Mutating a nanobody against an Aliamphritea cupin domain-containing protein

Target, the cupin domain-containing protein from Aliamphritea: MAIFKMAGVQRAVTEALDDWGDTPVPEDGPASKLRGLAQTFDDDRVEVGVWEASPGRWRRQIEQAEMCYFLAGHCSYTDEAGVTTDIRAGDLLYFPANSLGIWEIHQPSRKVFIVHQ

Starting nanobody, numbered sequentially along the chain: QVQLQESGGGLVQPGGSLRLSCAASGDLSEFKKVGWYRQAPGHQRELVAVKYRGGSADYTESVKGRFTISRDNARKMVYLQMNSLKPEDTAVYYCNAGLSISSSRDTTKSLYWGQGTQVTVSS

Predicted complex (target, then binder):
Amino acid sequence: MAIFKMAGVQRAVTEALDDWGDTPVPEDGPASKLRGLAQTFDDDRVEVGVWEASPGRWRRQIEQAEMCYFLAGHCSYTDEAGVTTDIRAGDLLYFPANSLGIWEIHQPSRKVFIVHQ
Amino acid sequence: QVQLQESGGGLVQPGGSLRLSCAASGDLSEFKKVGWYRQAPGHQRELVAVKYRGGSADYTESVKGRFTISRDNARKMVYLQMNSLKPEDTAVYYCNAGLSISSSRDTTKSLYWGQGTQVTVSS
């Protein structure tokens, strides 16, 4: 299998990202609009991509373990214990499988991510 | 547009079993994940089980060993076998299917939901 490269993810303009739609169950205001590009591998066991979210707030269950690195923006994730993780450009996060919490996007934010089953 | 319709809910005594069914109006093989969620009155909808197209499945801790999710693409069906039912399992159960494997991509455009079926576990 050849190496996969997604070039220029930090500098890609928002319009070059696919429209993924609105978050399904927003809390306290308008839904975040999600955009991105993604590729799957290994019979859909792996997904890699770039993700961009507009301001908004929603409950998000993270079914698969996810590693992500934020390229831009400001957001936070509050887990079920009430612990809030503040997230800014340059931060790397690991979400254990079945993490549950509230995702809040304070400023338009962009991340790269990988999930693995 | 694919539509999902649940059936098989009802009233059952503690320790009993139910099998929930979810019929899809279209090709189920295009979905990368299928699942069951539940919502009790006054609570938020929570994941019960998810099955990925690659064959793996995950369950919320409270149902592990008691519930089994399966899918039959040829029959366009998703199932949830529920054994050893407890009063805490009482909820509306929703069938769900997703066009992506990652919750990062879950949106109103990529997730499809059924209308729900009531499960009540009481003596």
């Amino acid at each position: 299998m050849a190496i996969f490269k997604m070039a220029g993810v930090q500098r890609a303009v928002t319009e070059a990202l696919d429209d993924w739609g609105d978050t399904p169950v927003p809390e306290d205001g308008p839904a975040s609009k999600l955009r991105g590009l993604a590729q799957t591998f290994d019979d859909d066991r792996v997904e890699v991509g770039v993700w961009e979210a507009s301001p908004g707030r929603w409950r998000r269950q993270i079914e698969q373990a996810e590693m992500c690195y934020f390229l831009a923006g400001h957001c936070s994730y509050t887990d079920e214990a009430g612990v809030t993780t503040d997230i800014r450009a340059g931060d790397l996060l690991y979400f254990p499988a079945n993490s549950l919490g509230i995702w809040e996007i304070h400023q338009p934010s962009r991340k790269v991510f990988i999930v693995h089953q | 547009q694919v539509q999902l319709q649940e059936s098989g809910g009802g009233l059952v005594q503690p320790g009993g079993s139910l099998r929930l069914s979810c019929a899809a109006s279209g090709d189920l093989s295009e979905f990368k994940k299928v699942g069951w969620y539940r919502q009790a009155p006054g609570h938020q909808r929570e994941l019960v089980a998810v099955k990925y197209r690659g064959g793996s499945a995950d369950y919320t801790e409270s149902v592990k060993g008691r519930f089994t999710i399966s899918r039959d693409n040829a029959r366009k069906m998703v199932y949830l076998q529920m054994n050893s039912l407890k009063p805490e399992d009482t909820a509306v159960y929703y069938c769900n299917a997703g066009l992506s494997i990652s919750s990062s991509r879950d949106t109103t455009k990529s997730l499809y939901w059924g209308q729900g079926t009531q499960v009540t576990v009481s003596s």

All structures and binding effects here came from computation rather than measurement.

1. The first candidate was V50N, at a CDR2 valine with no stable target contact. It outperformed the starting design in silico and became the template. Asn50 hydrogen-bonded to the target's Glu63, while binder Tyr52 and Ile101 gained hydrogen bonds to target Gln64. An amide probably suited this polar patch better than valine.

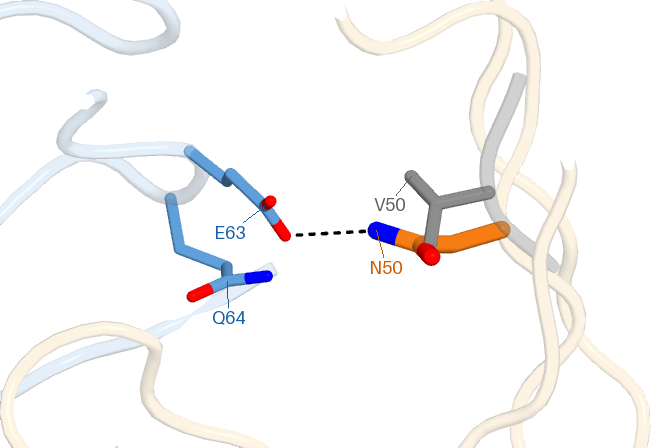
V50N near target Glu63 and Gln64, with the old side chain gray, the new one orange and target residues blue. In every panel, a dashed line is a polar contact in that particular model; the text counts only contacts that most of the models share.

2. K32E reversed the charge of a CDR1 lysine resting against the target's Asp44. The mutation was predicted to be deleterious. Glu32 still touched Asp44, so repulsion between the carboxylates was the likely cost.

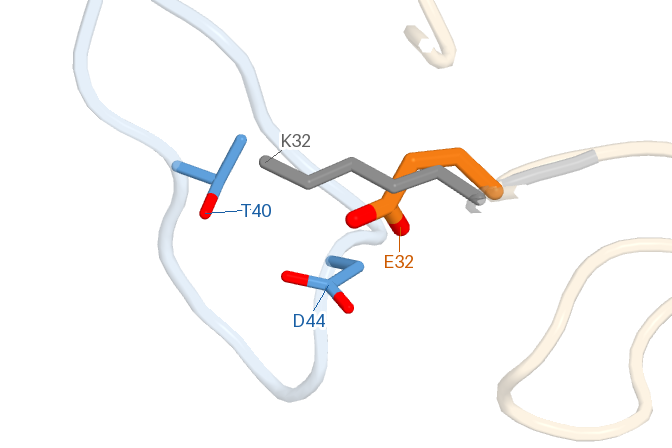
K32E with target Thr40 and Asp44.

3. S104D+T107I+T108Y altered CDR3. Ser104 had hydrogen-bonded to target Trp51, Arg60 and Glu66, Thr107 to Trp20's backbone, and Thr108 backbone-to-backbone with Asp22. The candidate ranked worse. Asp104 formed salt bridges with target Arg60 and Lys111, albeit near Glu66, but Ile107 disengaged and Tyr108 kept only its contact with Pro24. Losing the threonines' grip may have outweighed any gain.

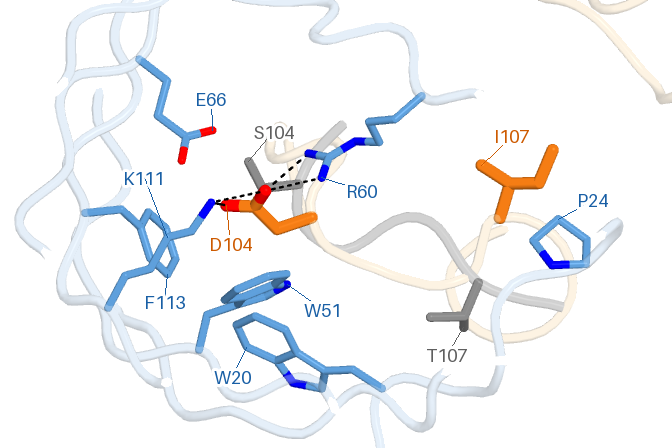
S104D and T107I around target Trp20, Trp51, Arg60 and Lys111.

4. Y52F removed the hydroxyl from a CDR2 tyrosine that hydrogen-bonded to target Gln64 and lay against Gln117. The modelled interface deteriorated. Phe52 touched both glutamines without the hydrogen bond, and binder Ser103 also lost its bond to Gln64, plausibly leaving that amide short of partners.

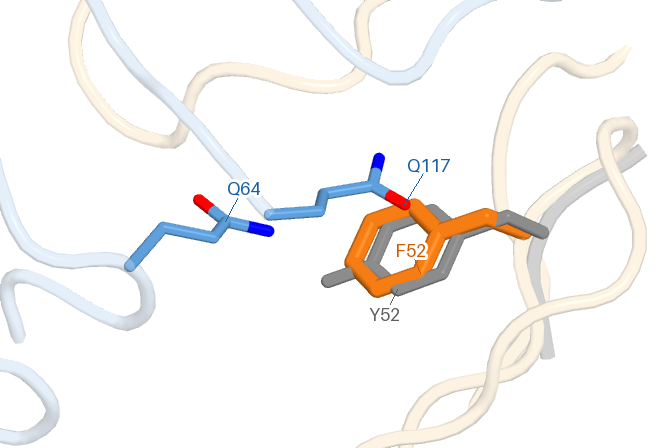
Y52F beside target Gln64 and Gln117.

5. S104K put a long cation in place of the serine bonded to target Trp51, Arg60 and Glu66. It underperformed in silico. Lys104 paired with Glu66 but lost the backbone bond to Trp51 and approached the target's Arg60 and Lys111, which probably repelled it.

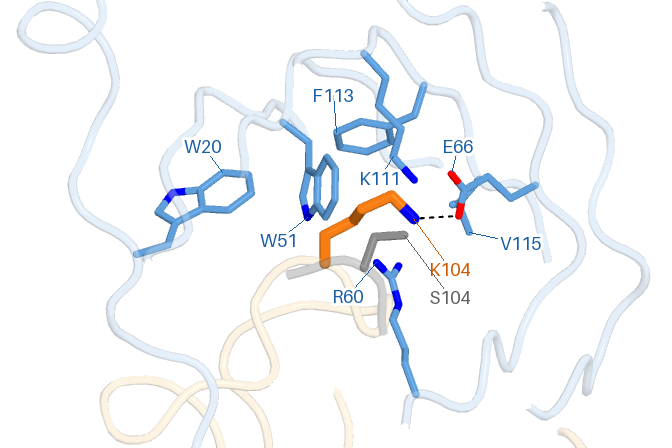
S104K among target Trp51, Arg60, Glu66 and Lys111.

6. S103E replaced a CDR3 serine that hydrogen-bonded to the backbone of target Gln61 and Glu63, and to Gln64. This was predicted to be damaging. Glu103 exchanged those bonds for a backbone bond to target Arg60 and brought negative charge close to Glu63. A small hydroxyl apparently fitted this stretch better.

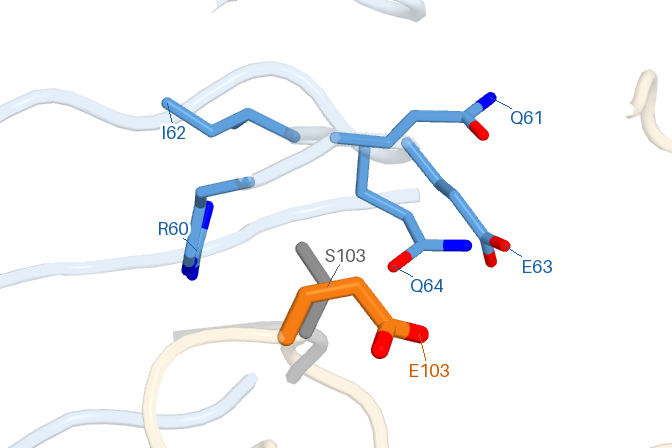
S103E along target Arg60 to Gln64.

7. Next came I101L+T108R+K109Y, all in CDR3. Ile101 had lain along target Asp44 to Glu47, Thr108 had bonded to Asp22, and Lys109 had formed a salt bridge with Asp19. The candidate ranked worse. Its binding position could not be modelled reliably, so the contacts offered no explanation.

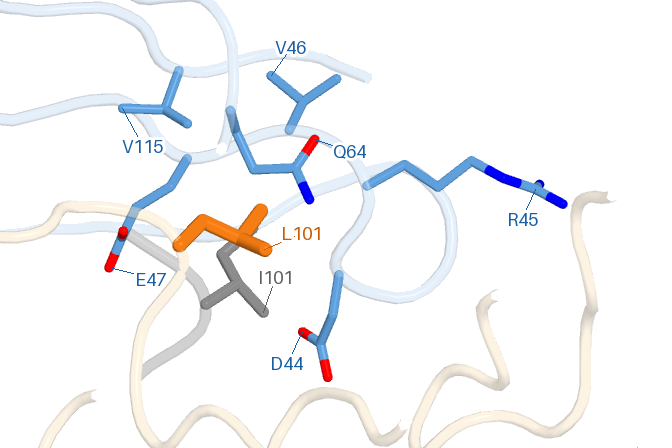
I101L with target Asp44 to Glu47, Gln64 and Val115.

8. D106M replaced a CDR3 aspartate sitting near the target's Glu63. The modelled interface improved, and this became the template. Met106 settled against Glu63 and hydrogen-bonded through its backbone to target Arg60. Swapping a repulsive charge for a neutral, flexible side chain was the likely benefit.

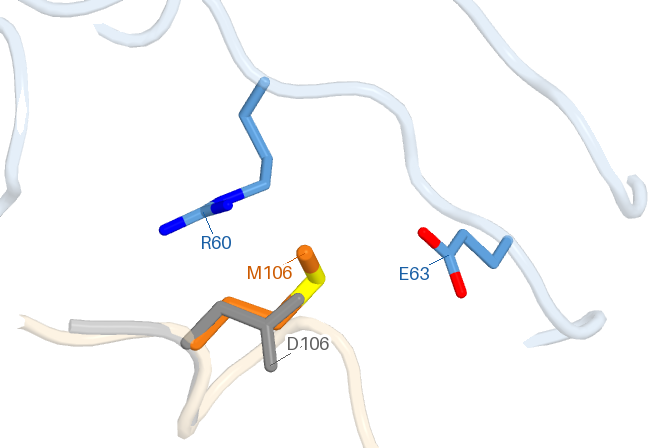
D106M beside target Arg60 and Glu63.

9. Y52F+G54S changed CDR2, where Tyr52 bonded to target Gln64 and touched Gln117, and Gly54 only grazed Asp43. The pair was predicted to be advantageous and was carried forward. Phe52 stayed against Gln117, Ser54 contacted target Asp43 and Arg45, and binder Asp58 now hydrogen-bonded to Gln64, perhaps standing in for the lost hydroxyl. Y52F alone had ranked worse, which pointed toward Ser54, but the template had since acquired Met106 and G54S was never tested alone.

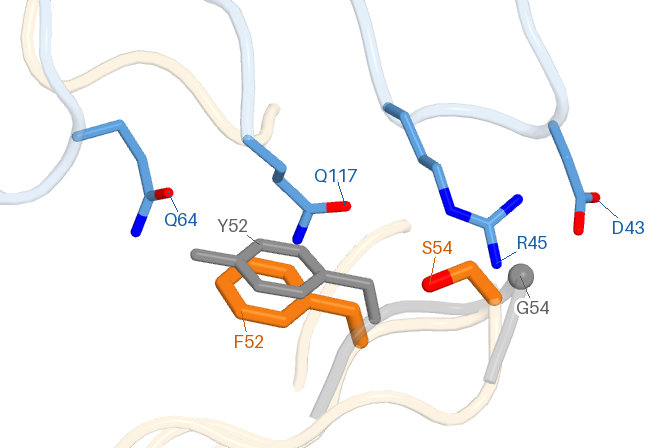
Y52F and G54S with target Asp43, Arg45, Gln64 and Gln117.

10. E30K+S56I+S104D spanned all three CDRs. Glu30 had no lasting target contact, Ser56 brushed target Gln117, and Ser104 bonded to Trp51, Glu66 and Lys111. The candidate ranked better and became the template. Lys30 remained unengaged, Ile56 packed against target Arg45 and Gln117, and Asp104 kept the Trp51 bond while forming a salt bridge with Lys111, despite nearby Glu66. Either the packing or the charge pair could have helped. The result also suggested that the threonine mutations had been the trouble in candidate 3.

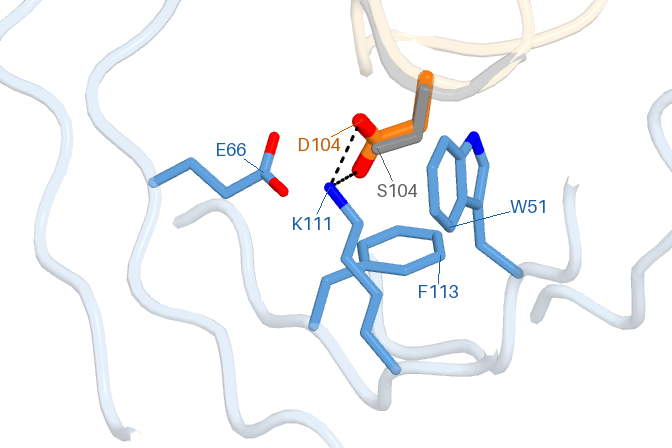
S104D with target Trp51, Glu66, Lys111 and Phe113.

11. R53S+S100K+S102T changed the CDR2 arginine paired with target Asp44 and the CDR3 serines hydrogen-bonded to Glu47, Ser102 through its backbone. It underperformed by a wide margin in silico. The nanobody shifted on the target, and neither Ser53 nor Lys100 held a contact, although Thr102 bonded to Glu47. Losing the Asp44 salt bridge and the Ser100 bond may both have mattered.

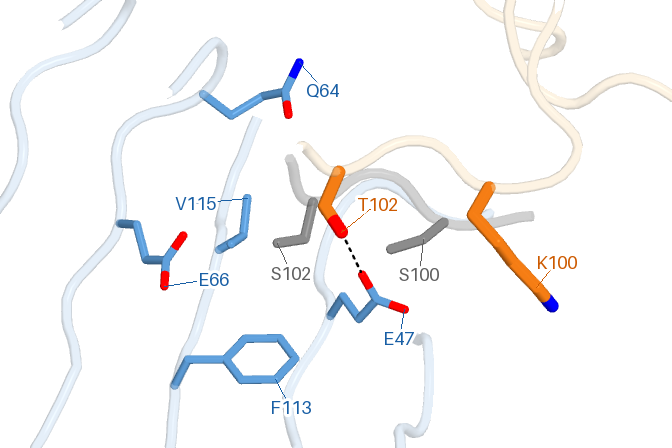
S102T and S100K near target Glu47, Phe113 and Val115.

12. D58P+S100Y+S102T replaced CDR2's Asp58, bonded to target Gln64, along with the same serines at Glu47. The modelled interface deteriorated sharply. Pro58 and Tyr100 found no steady partner, Thr102 merely touched Glu47, and binder Ile101 left target Val115 and Gln117. The lost hydrogen bonds were a plausible cause, though no single mutation could be blamed.

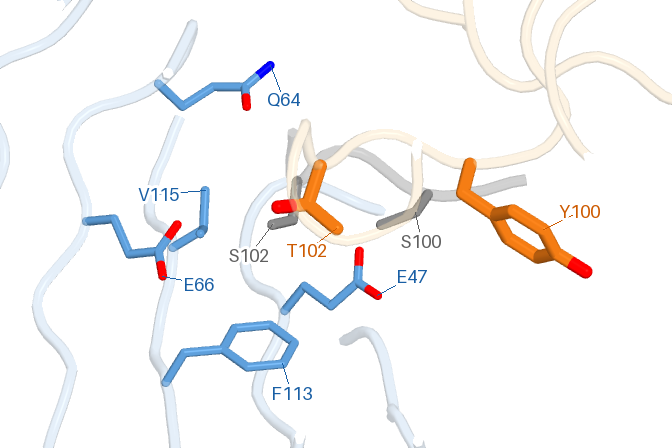
S102T and S100Y near target Glu47, Gln64 and Val115.

13. N50R exchanged the asparagine bonded to target Glu63 for arginine. It was predicted to be deleterious. Arg50 did form a salt bridge with Glu63 and a hydrogen bond to target Asn98, but framework Tyr37 and Leu47 stopped packing against Glu63, and Asp58 lost its bond to Gln64. The larger side chain probably crowded its neighbors.

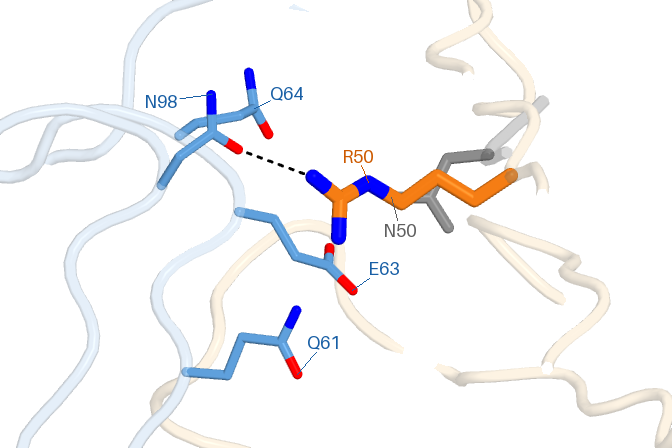
N50R with target Gln61, Glu63, Gln64 and Asn98.

14. In S54N+I101N+S103R, the outgoing Ser54 had only skimmed the target, Ile101 had packed against Glu47, Val115 and Gln117, and Ser103 had bonded to the backbone of Gln61 and Glu63. The candidate ranked far worse. Asn54 and Asn101 made new hydrogen bonds around target Asp43 and Asp44, but the isoleucine's packing disappeared, and Arg103 lay against Arg60, Gln61 and Glu63 without the serine's bonds. Those losses likely outweighed the gains.

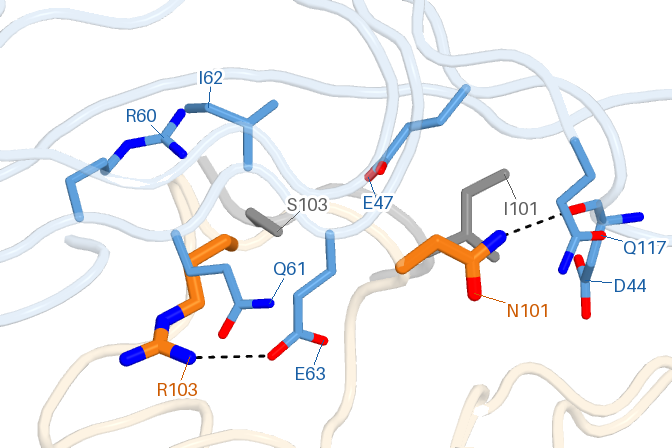
S103R and I101N with target Asp44, Glu47, Arg60 and Glu63.

15. S102T on its own added a methyl group to the serine whose backbone bonded to target Glu47. It underperformed in silico. Thr102 pressed against Glu47 and Phe113 without that bond, and binder Met106 lost its bond to target Arg60, suggesting that branching disturbed the loop. S102T may therefore have contributed in candidates 11 and 12, although their larger drops implicated the accompanying mutations too.

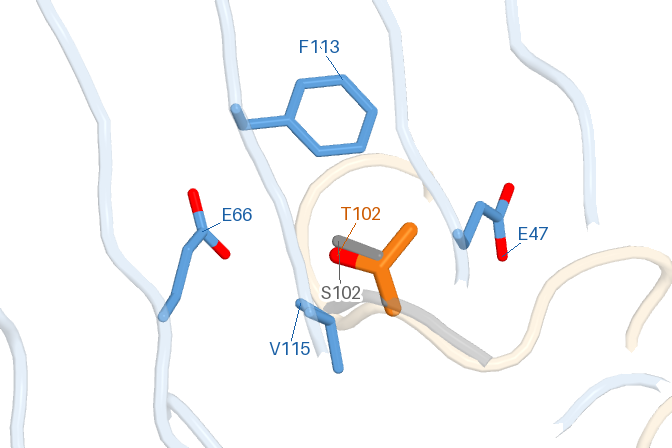
S102T with target Glu47, Glu66, Phe113 and Val115.

16. S103N+R105L changed the serine bonded to the backbone of target Gln61 and Glu63, plus a CDR3 arginine lying against Trp20. The pair was predicted to be strongly damaging. Leu105 still touched Trp20, but Asn103 lost the serine's bonds and Met106 lost its bond to target Arg60. Every Ser103 replacement had broken the bonds to Gln61 and Glu63, making it a likely cause, though removing the arginine's charge could also have hurt.

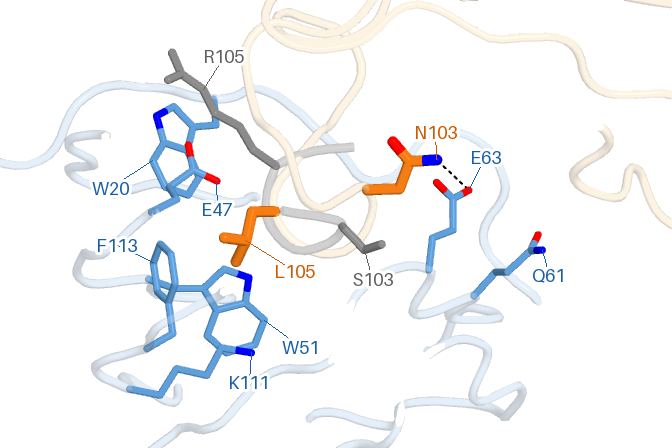
S103N and R105L with target Trp20, Glu47, Gln61 and Glu63.

The best design was candidate 10, carrying E30K+V50N+Y52F+G54S+S56I+S104D+D106M. It ranked far better than the starting nanobody in silico, with a confidently predicted interface.

Final sequence: QVQLQESGGGLVQPGGSLRLSCAASGDLSKFKKVGWYRQAPGHQRELVANKFRSGIADYTESVKGRFTISRDNARKMVYLQMNSLKPEDTAVYYCNAGLSISSDRMTTKSLYWGQGTQVTVSS

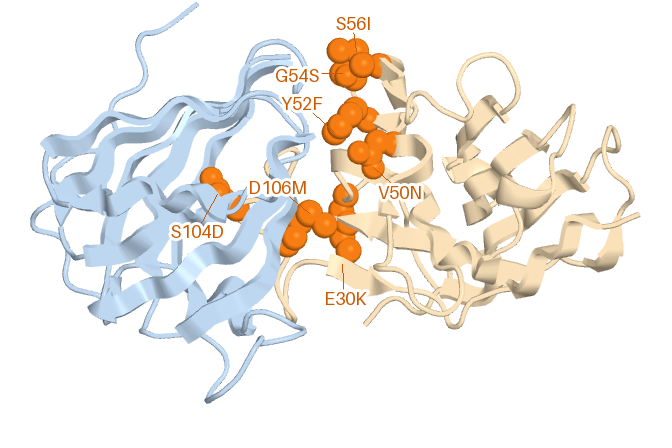
The final complex, with the target pale blue, the binder pale orange and the mutated side chains as orange spheres.

Against this target, the predictions favored surrounding Glu63 with compact hydrogen-bond donors and neutral packing. Binder Asn50, Ser103 and Met106 did this, supported by Lys33, Tyr37 and Leu47. Acids at 103 or 106 were disfavored, as was arginine at 50 despite its salt bridge. Target Gln64 appeared to need a hydrogen-bond partner, whether Tyr52 or Asp58.

At the target's Asp44, the models favored positive binder residues, Lys32 and Arg53, and penalized glutamate at 32. Around target Glu47, Val115 and Gln117, they favored small serines at 100 and 102, with even threonine at 102 a liability, and hydrophobic packing from Phe52, Ile56 and Ile101. Binder position 104, facing Trp51 and Lys111, suited serine or aspartate but not lysine. Finally, binder Arg105, Thr107, Thr108 and Lys109 held the target's Asp19 to Pro24 stretch. Although they were only mutated in combinations, the predictions favored keeping their backbone hydrogen bonds, the packing on Trp20 and the salt bridge to Asp19.